Designing a minibinder for a Psychrobacter 4'-phosphopantetheinyl transferase

The target is a 4'-phosphopantetheinyl transferase family protein from Psychrobacter.

Target sequence: MKLTDRYVQTMQNLKLSRIQYTQLDATTWCATADVSSMAQPTHAHHLSPFLTPRVPATPHSSNANKYNPLIDLSNIAWQYVAEQQPVSAHKDAQNKRQQQRVGVRLLLQQLLLTLDIDDTLDESQFPYQLSEHRYYVCFSHSGDRSHSKVAVAISYRRAVGIDIETHDVEWHVAQRFYHSDEISKLNLLPAANRPLASKLLWQVKESFIKVHQYTLAQGLGMNYAPVISDLDIESNSAAIGFSEHPESGYQIVFSPTQQVIIVF

Starting binder sequence: MKIKVNFKNMNKEKAEEVLQEVDKRLSEIKSEDDVYMLEDILAELKAKKVLSEAQEITLKSLKEFLIRYLKHLDGD

Predicted starting complex, target first:
């Protein structure tokens, strides 16, 4: 798999900002950040319509193999990372998603550095884990054309899920895809609260999908109705015990300022 | 994923068949190319301007699901 090639090609033009770290328990952390391009669009579209991705034999770093696997990938020199072409709307979406995929990996690097964890990501299997230690890793990203948010969670020896979402789930979307018991519970909420509650429920489902490797359709159809009454949309942070379902033993944490749900 | 849709002489009955086929295929998505194919089908269907009000709501729901599906595909 050539994920390393696309990953390295993108990184030199990305910058993380507003990085926020949160410790959830003794062995579980998450981080969130904004992603932006360091280089503004120029006439580079005219200069490299045939941009060839560079593939380094090893990532450029000052001392990668000698000091630890916490390689500062932001120092890798690339002439041109992926460029936006006006060929199709799907190309723009692919470029944006590639930036977000690189962004979550850069954020993991920063989190590991901050925690003094000497390890690297193993992308060979899902759920993701660090190569040398028994940390599970989960990524998420959200945003539109001009503004992307990225998130990562890690947990020692325990599966972890995270989902960041910047937009509400509209009622007609929830009605189409959620379990009927969930819809019944959501209908009991004030109508003004339903879009946010539907979003939070989507985030719970997505987080468990990533923990258990469900398909999106399977995970959305799972019944999390018991959680709905416990979603406190006015709280800045809440831990919710989830003891009534096959997901017992997991906690659900909601951080409204980071716009994330974490399950661990 | 392979899906064929005939957009010639589109009407509300044919549009319903297309919407149901897209909906069925949501469980078969395996790549972002599958998502883009379904999005393109929905966009062309909408451009025919034959949809009922209920069909417009269905189309909007499928589009919103597909946008979120792209996020889901990104290495999760």
């Amino acid at each position: 798999m050539k994920l390393t090639d696309r990953y390295v090609q993108t990184m030199q033009n990305l910058k993380l900002s507003r990085i926020q770290y949160t410790q959830l328990d003794a062995t579980t952390w998450c981080a969130t950040a904004d992603v932006s391009s360091m280089a503004q669009p120029t006439h580079a579209h005219h200069l490299s319509p045939f941009l060839t991705p560079r593939v380094p034999a090893t990532p450029h770093s000052s001392n990668a193999n000698k000091y630890n696997p916490l390689i500062d990938l932001s120092n890798i020199a690339w002439q041109y990372v992926a460029e936006q072409q006006p060929v199709s709307a799907h190309k723009d979406a692919q470029n944006k998603r590639q930036q977000q995929r690189v962004g979550v990996r850069l954020l993991l690097q920063q989190l590991l550095l901050t925690l003094d964890i000497d390890d690297t990501l193993d992308e060979s299997q899902f759920p993701y884990q660090l190569s040398e230690h028994r940390y599970y890793v989960c990524f998420s990203h959200s945003g539109d054309r001009s503004h992307s948010k990225v998130a990562v969670a890690i947990s020692y020896r325990r599966a972890v899920g995270i989902d960041i979402e910047t937009h509400d789930v509209e009622w007609h979307v929830a009605q189409r895809f959620y379990h009927s018991d969930e819809i019944s519970k959501l209908n009991l909420l004030p109508a003004a609260n339903r879009p946010l509650a539907s979003k939070l429920l989507w985030q719970v489902k997505e987080s468990f999908i990533k923990v258990h490797q469900y398909t999106l359709a399977q995970g959305l159809g799972m019944n999390y109705a018991p959680v709905i009454s416990d979603l406190d949309i006015e709280s800045n942070s809440a831990a919710i015990g989830f003891s009534e379902h096959p997901e017992s033993g997991y906690q659900i944490v909601f951080s409204p300022t980071q716009q994330v749900i974490i399950v661990f | 994923m392979k899906i064929k849709v005939n957009f010639k002489n589109m009407n509300k009955e044919k549009a319903e068949e297309v919407l149901q086929e897209v909906d069925k295929r949501l469980s078969e998505i395996k790549s972002e190319d599958d998502v883009y194919m379904l999005e393109d089908i929905l966009a062309e269907l909408k451009a025919k301007k034959v949809l009922s009000e209920a069909q417009e709501i269905t189309l909007k729901s499928l589009k919103e699901f597909l946008i979120r599906y792209l996020k889901h595909l990104d290495g999760d």

All the structures and binding outcomes here are computed predictions, and none comes from a measurement.

1. What does Phe65Met do to the binder's third helix? Phe65 rests against the target's Phe177, Leu216 and Leu220. The mutant scores level with the parent, meaning the best design so far, and is set aside. Methionine keeps Phe177 and Leu220 and trades Leu216 for Trp202, which suggests that a long, flexible hydrophobic side chain can stand in for the ring.

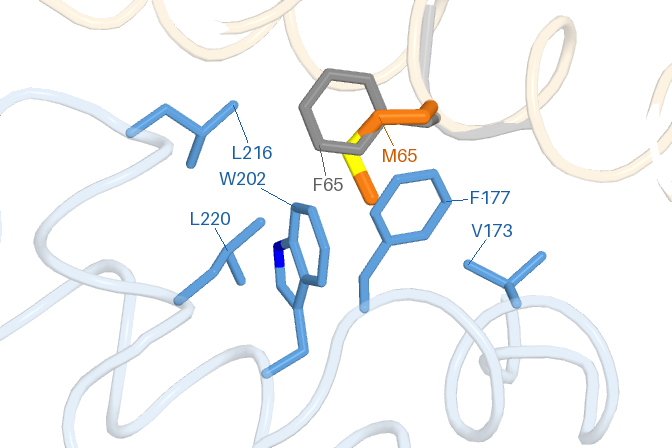
Phe65Met, with the old side chain in gray, the new one in orange and target residues, including Phe177, Trp202, Leu216 and Leu220, in blue. Throughout, dashed lines are the polar contacts of just the one model drawn; the text goes by what most predictions agree on, which may be fewer bonds.

2. How does Gly75Asp fare near the end of that helix? The glycine only grazes the target's Phe126 and Tyr128. The prediction hardly moves, and Gly75 stays. The aspartate meets Ser140 and forms a salt bridge with Lys210, but it also sits near the target's negatively charged Asp163 and Glu206. Attraction and repulsion may roughly cancel.

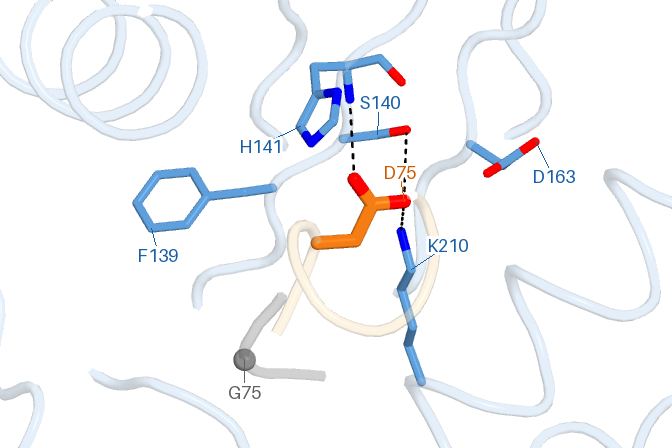
Gly75Asp with target Ser140, Asp163 and Lys210, the old binder overlaid on the new pose.

3. What about Asp74Tyr, one position earlier? Asp74 forms a salt bridge with the target's Arg97, lies against Arg101 and hydrogen bonds to His141. This mutation is expected to hurt, so it is dropped. Tyrosine still touches both arginines, but the salt bridge and hydrogen bond are gone. Beside two positive side chains, a negative charge is probably worth more than an aromatic ring.

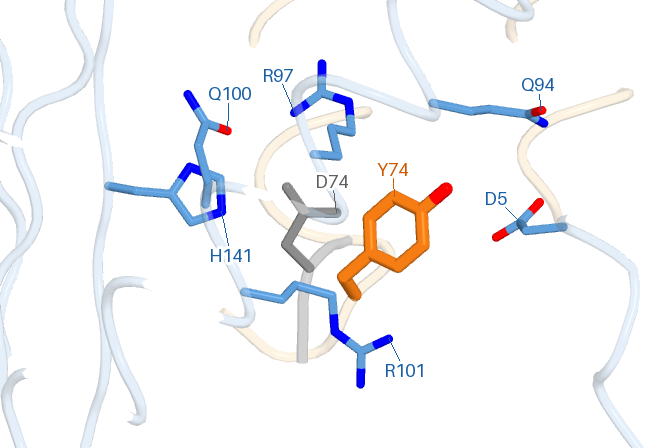
Asp74Tyr among target residues including Arg97, Arg101 and His141.

4. What comes of Tyr69Gln, also in the third helix? The tyrosine leans on the target's Leu216. The mutant scores above the parent and takes its place. Glutamine keeps the Leu216 contact, while the binder's Thr58 gains a hydrogen bond to the target's Arg176, Phe65 reaches Ala217, and Leu62 leaves Arg176. The smaller side chain may let the helix settle more favorably along its length.

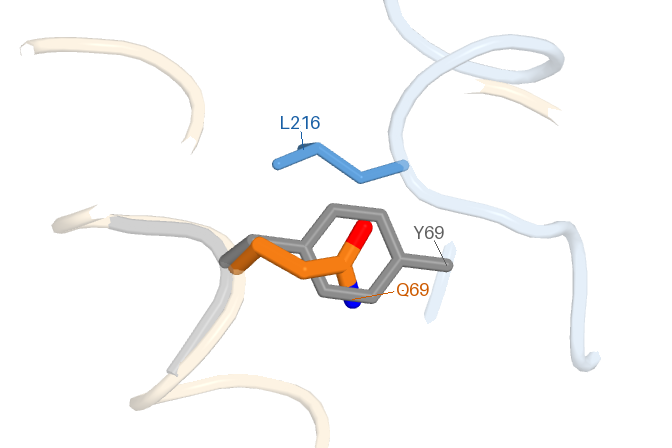
Tyr69Gln beside target Leu216, the old binder overlaid on the new pose.

5. How do Asp40Met/His72Lys work as a pair? In this parent, Asp40 on the second helix has no lasting contact with the target, while His72 hydrogen bonds to the target's Glu206 and nestles against Ile209 and Leu216. Together they score below the parent and are discarded. Met40 finds no partner, Lys72 keeps the hydrophobic contacts but loses Glu206, and the Thr58 hydrogen bond disappears. Losing Glu206 is a plausible cause, though neither mutation is tested alone.

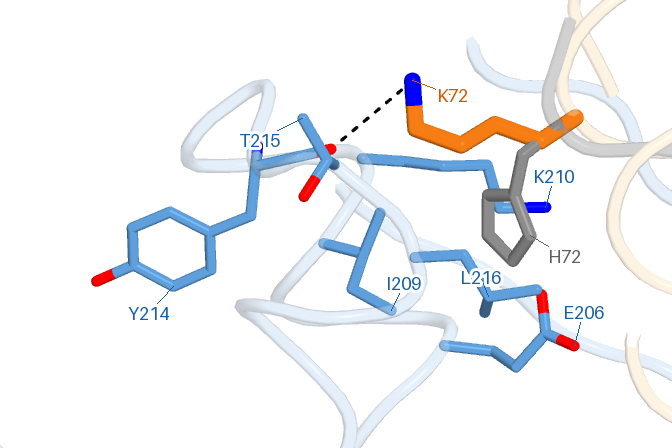
His72Lys with target residues including Glu206, Ile209 and Leu216.

6. What happens when Glu32Asn removes a charge from the second helix? Glu32 makes a salt bridge with the target's Arg97. The result is a predicted tie, and the parent stands. Asparagine only brushes Arg97, while the binder's Glu39 picks up a hydrogen bond to the target's His90. Either the bridge contributes little or the new bond makes up for it.

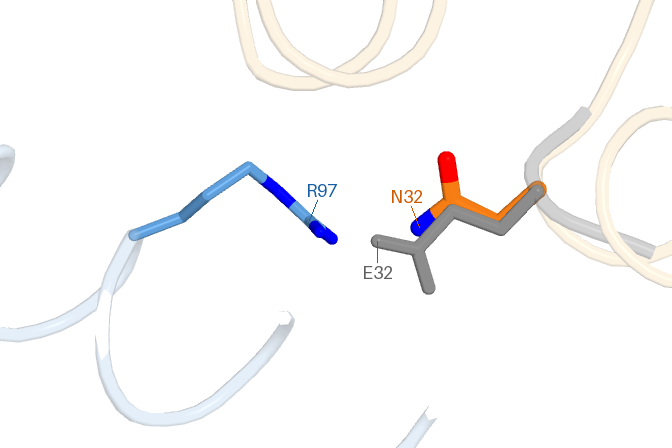
Glu32Asn next to target Arg97.

7. What follows from replacing two aspartates with Asp23His/Asp76Gln? Asp23, in the first helix, forms a salt bridge with the target's Arg176. Asp76, at the binder's tail, touches His141 and makes a backbone hydrogen bond to Lys210. The pair is expected to help and becomes the new parent. His23 hydrogen bonds to Arg176 and lies against both it and Phe177, while Gln76 moves to Phe126 and makes a backbone hydrogen bond to Tyr128. The binder's Tyr36 and Arg68 gain hydrogen bonds too. Histidine may suit a spot that is part polar and part aromatic, but the credit cannot be divided between the mutations.

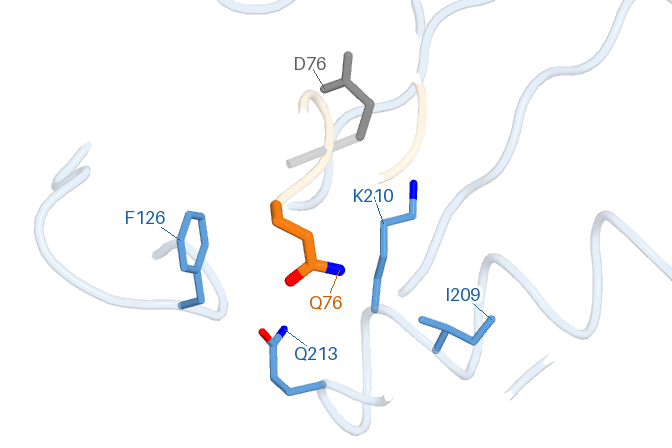
Asp76Gln with target Phe126, Ile209, Lys210 and Gln213, the old binder overlaid on the new pose.

8. What is the effect of Glu39Ile in the second helix? Glu39 sits against the target's His90. Isoleucine scores below the parent and is not kept. It still touches His90, so the local contacts do not explain the drop. Farther away, the binder's His23 loses Phe177 and Gln76 loses Phe126, hinting at a subtly different overall fit.

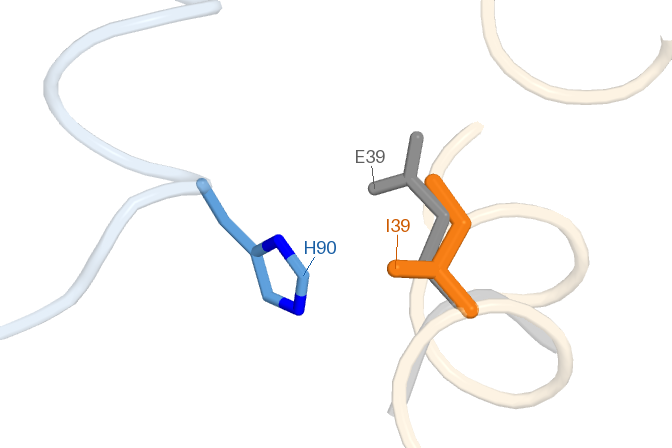
Glu39Ile beside target His90.

9. And what of Asp40Thr next door? In the current parent, Asp40 hydrogen bonds to the target's His90. The two designs score about equally, so the aspartate remains. Threonine gives up that bond and just skims the target's Ala82, and the binder's Tyr36 loses touch with Gln94. These contacts seem to carry little weight.

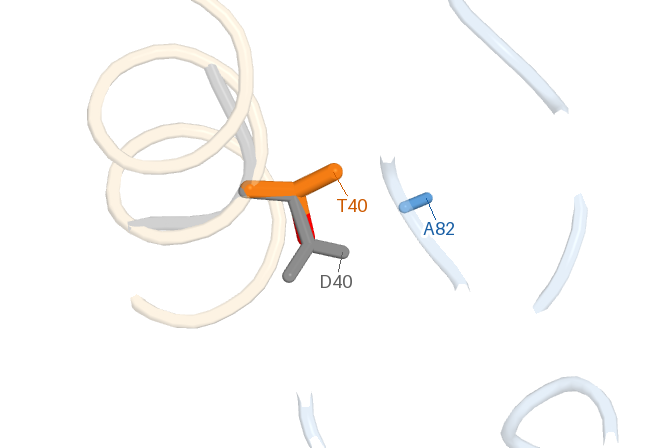
Asp40Thr near target Ala82, the old binder overlaid on the new pose.

10. How does the third helix take Lys60Ala/Lys71Arg? Lys60 has only slight contact with the target's His172. Lys71 touches His141, forms salt bridges with Asp163 and Glu165, and hydrogen bonds to the backbone of Ile164. The pair is expected neither to help nor to hurt, and the parent is retained. Ala60 is as peripheral as the lysine was. Arg71 keeps His141 and Glu165, loses Asp163 and Ile164, and adds a hydrogen bond to Ser142, apparently an even exchange.

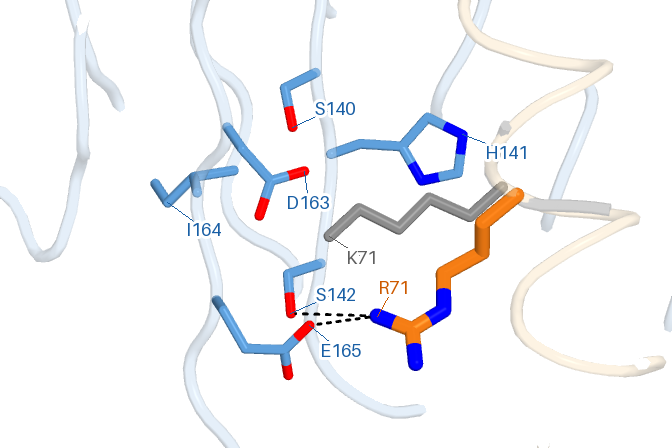
Lys71Arg with target residues including His141, Ser142, Asp163 and Glu165.

11. What does Ser61Gly change in the same helix? Ser61 hydrogen bonds to both the backbone and side chain of the target's His172, and touches Val173 and Arg176. The mutant scores much like the parent and is left behind. Glycine makes only faint contacts, and the binder's His23 loses its hydrogen bond to Arg176. A new backbone hydrogen bond between the binder's Gly75 and the target's Phe139 may compensate, or the serine's bonds may simply matter little.

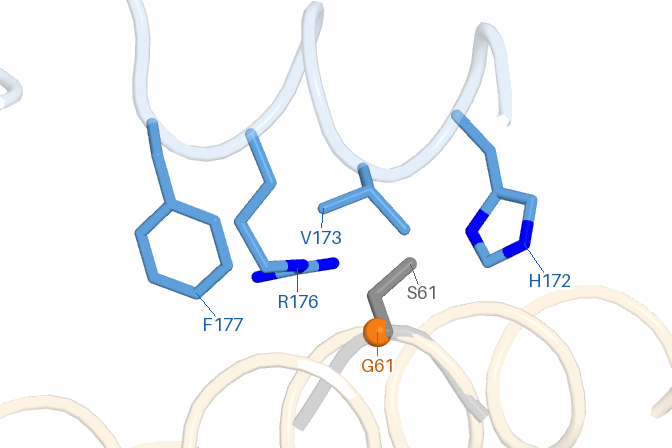
Ser61Gly with target His172, Val173, Arg176 and Phe177.

12. Where do the adjacent mutations Glu64Tyr/Phe65Leu lead? Glu64 touches the target's Val173, and Phe65 now spans Phe177, Leu216, Ala217 and Leu220. This design scores far below the parent and is rejected. Tyr64 adds Trp202 and a hydrogen bond to the backbone of Asp168, but Leu65 reaches only Phe177 and Leu216. The binder's Arg68 loses its own bond to Asp168, and Tyr36 and Asp40 lose hydrogen bonds too. Leucine may underfill the hydrophobic patch, tyrosine may crowd Arg68, or both.

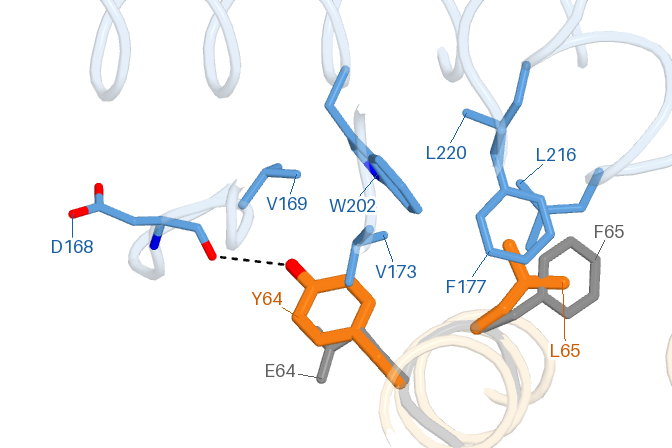
Glu64Tyr/Phe65Leu with target residues including Asp168, Phe177, Trp202 and Leu216, the old binder overlaid on the new pose.

13. What does reversing a charge with Glu32Lys do? In this parent, Glu32 forms salt bridges with the target's Arg97 and Arg101. The prediction is essentially unchanged, and the lysine is not adopted. It makes no stable contact, and the binder's Tyr36 and Asp40 lose their hydrogen bonds, while Gln76 gains a backbone bond to the target's Arg105. As with asparagine, the glutamate's bridges look dispensable.

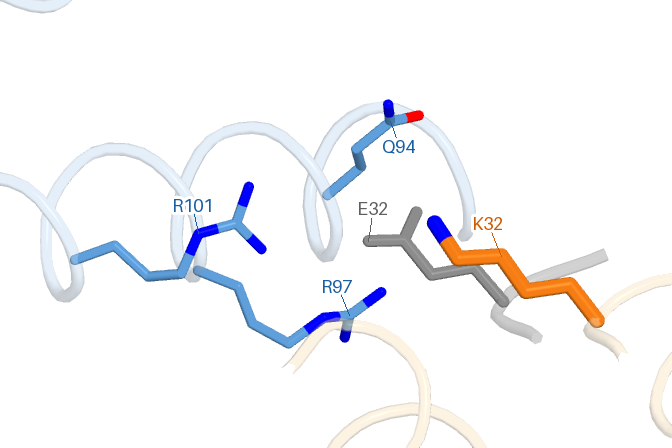
Glu32Lys with target Gln94, Arg97 and Arg101.

14. How does Lys71Ile/Gln76Glu compare? Lys71 pairs with the target's Asp163 and Glu165 and contacts His141 and Ile164, while Gln76 touches Phe126 and bonds through its backbone to Tyr128. The double mutant scores on a par with the parent, which stays. Ile71 retains only His141, but Glu76 forms salt bridges with Arg101 and Arg105 and hydrogen bonds to His141 and Lys210. Gains at the tail may offset losses at position 71, so the lysine could still matter.

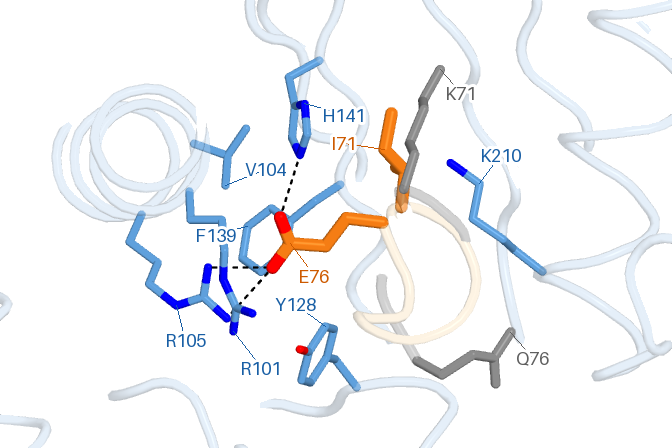
Lys71Ile/Gln76Glu with target residues including Arg101, Arg105, His141 and Lys210, the old binder overlaid on the new pose.

15. What is predicted for His23Pro/Phe65Ala? His23 hydrogen bonds to the target's Arg176 and touches Phe177, which Phe65 also contacts along with Leu216, Ala217 and Leu220. The combination is expected to hurt badly and is dropped. The binder sits differently on the target, with Pro23 scarcely reaching Arg176 and Ala65 keeping only Phe177. Alanine probably leaves the hydrophobic patch uncovered, and proline may distort the first helix. Their separate costs are unknown.

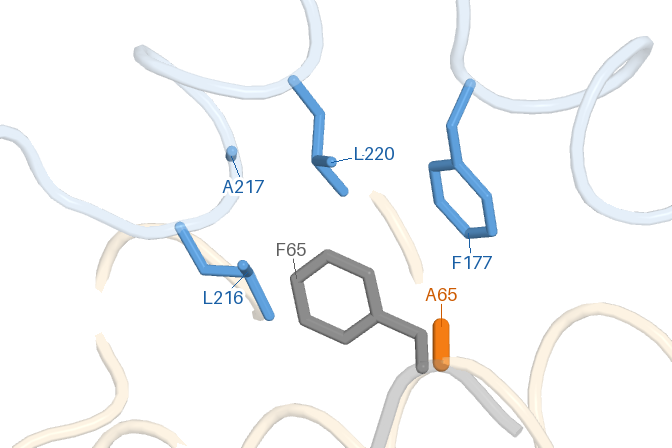
Phe65Ala with target Phe177, Leu216, Ala217 and Leu220.

16. What does shortening a side chain with Glu32Asp do? Glu32 lies against the target's Arg97 and forms salt bridges with it and Arg101. Aspartate scores above the parent and is carried forward. It keeps only the Arg97 bridge, while the binder's Lys71 gains contact with Ser142 and Tyr36 loses Gln94. A shorter acid might hold its bridge with less loss of flexibility, but asparagine and lysine both tied with glutamate, and the contacts offer no clear explanation.

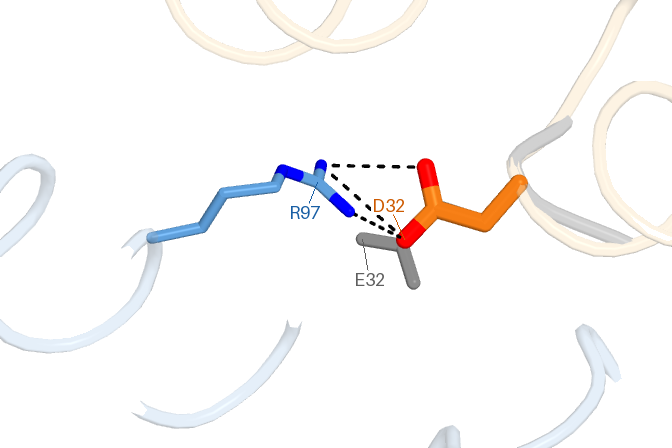
Glu32Asp beside target Arg97, the old binder overlaid on the new pose.

That design is the best overall. It carries Asp23His/Glu32Asp/Tyr69Gln/Asp76Gln, scores far above the starting binder and has a confidently predicted interface.

Final binder sequence: MKIKVNFKNMNKEKAEEVLQEVHKRLSEIKSDDDVYMLEDILAELKAKKVLSEAQEITLKSLKEFLIRQLKHLDGQ

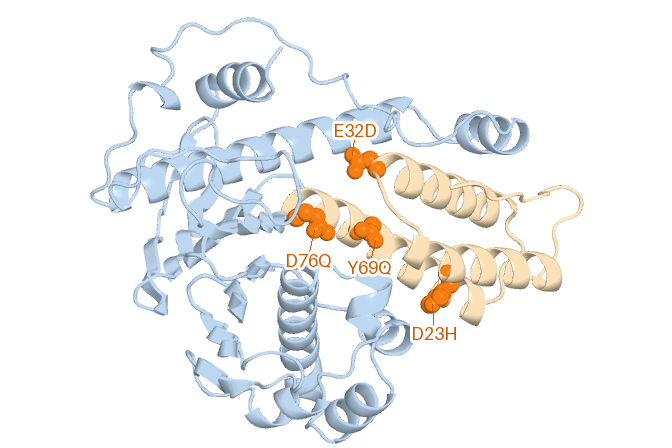
The whole final complex, with the target in pale blue, the binder in pale orange and side chains that differ from the start as orange spheres.

So what does this target want? The predictions favor a binder whose third helix carries most of the interface. Position 65 appears to need a large hydrophobic side chain, phenylalanine or methionine, over the target's Phe177 and Leu220. Nearby, glutamine is preferred to tyrosine at 69. Farther along, the best design has Arg68 and Lys71 facing the target's acidic Asp163 and Glu165, His72 bonding to Glu206, and Asp74 between Arg97 and Arg101.

Outside that helix, the predictions favor aspartate at 32 opposite the target's Arg97 and, as a pair, histidine at 23 and glutamine at 76. Binder positions 40, 60, 61 and 75 tolerate at least one substitution. The predictions argue against tyrosine at 74, isoleucine at 39 and the combination of methionine at 40 with lysine at 72. The largest predicted losses come when position 65 shrinks to leucine or alanine, although each time a second mutation may share the blame.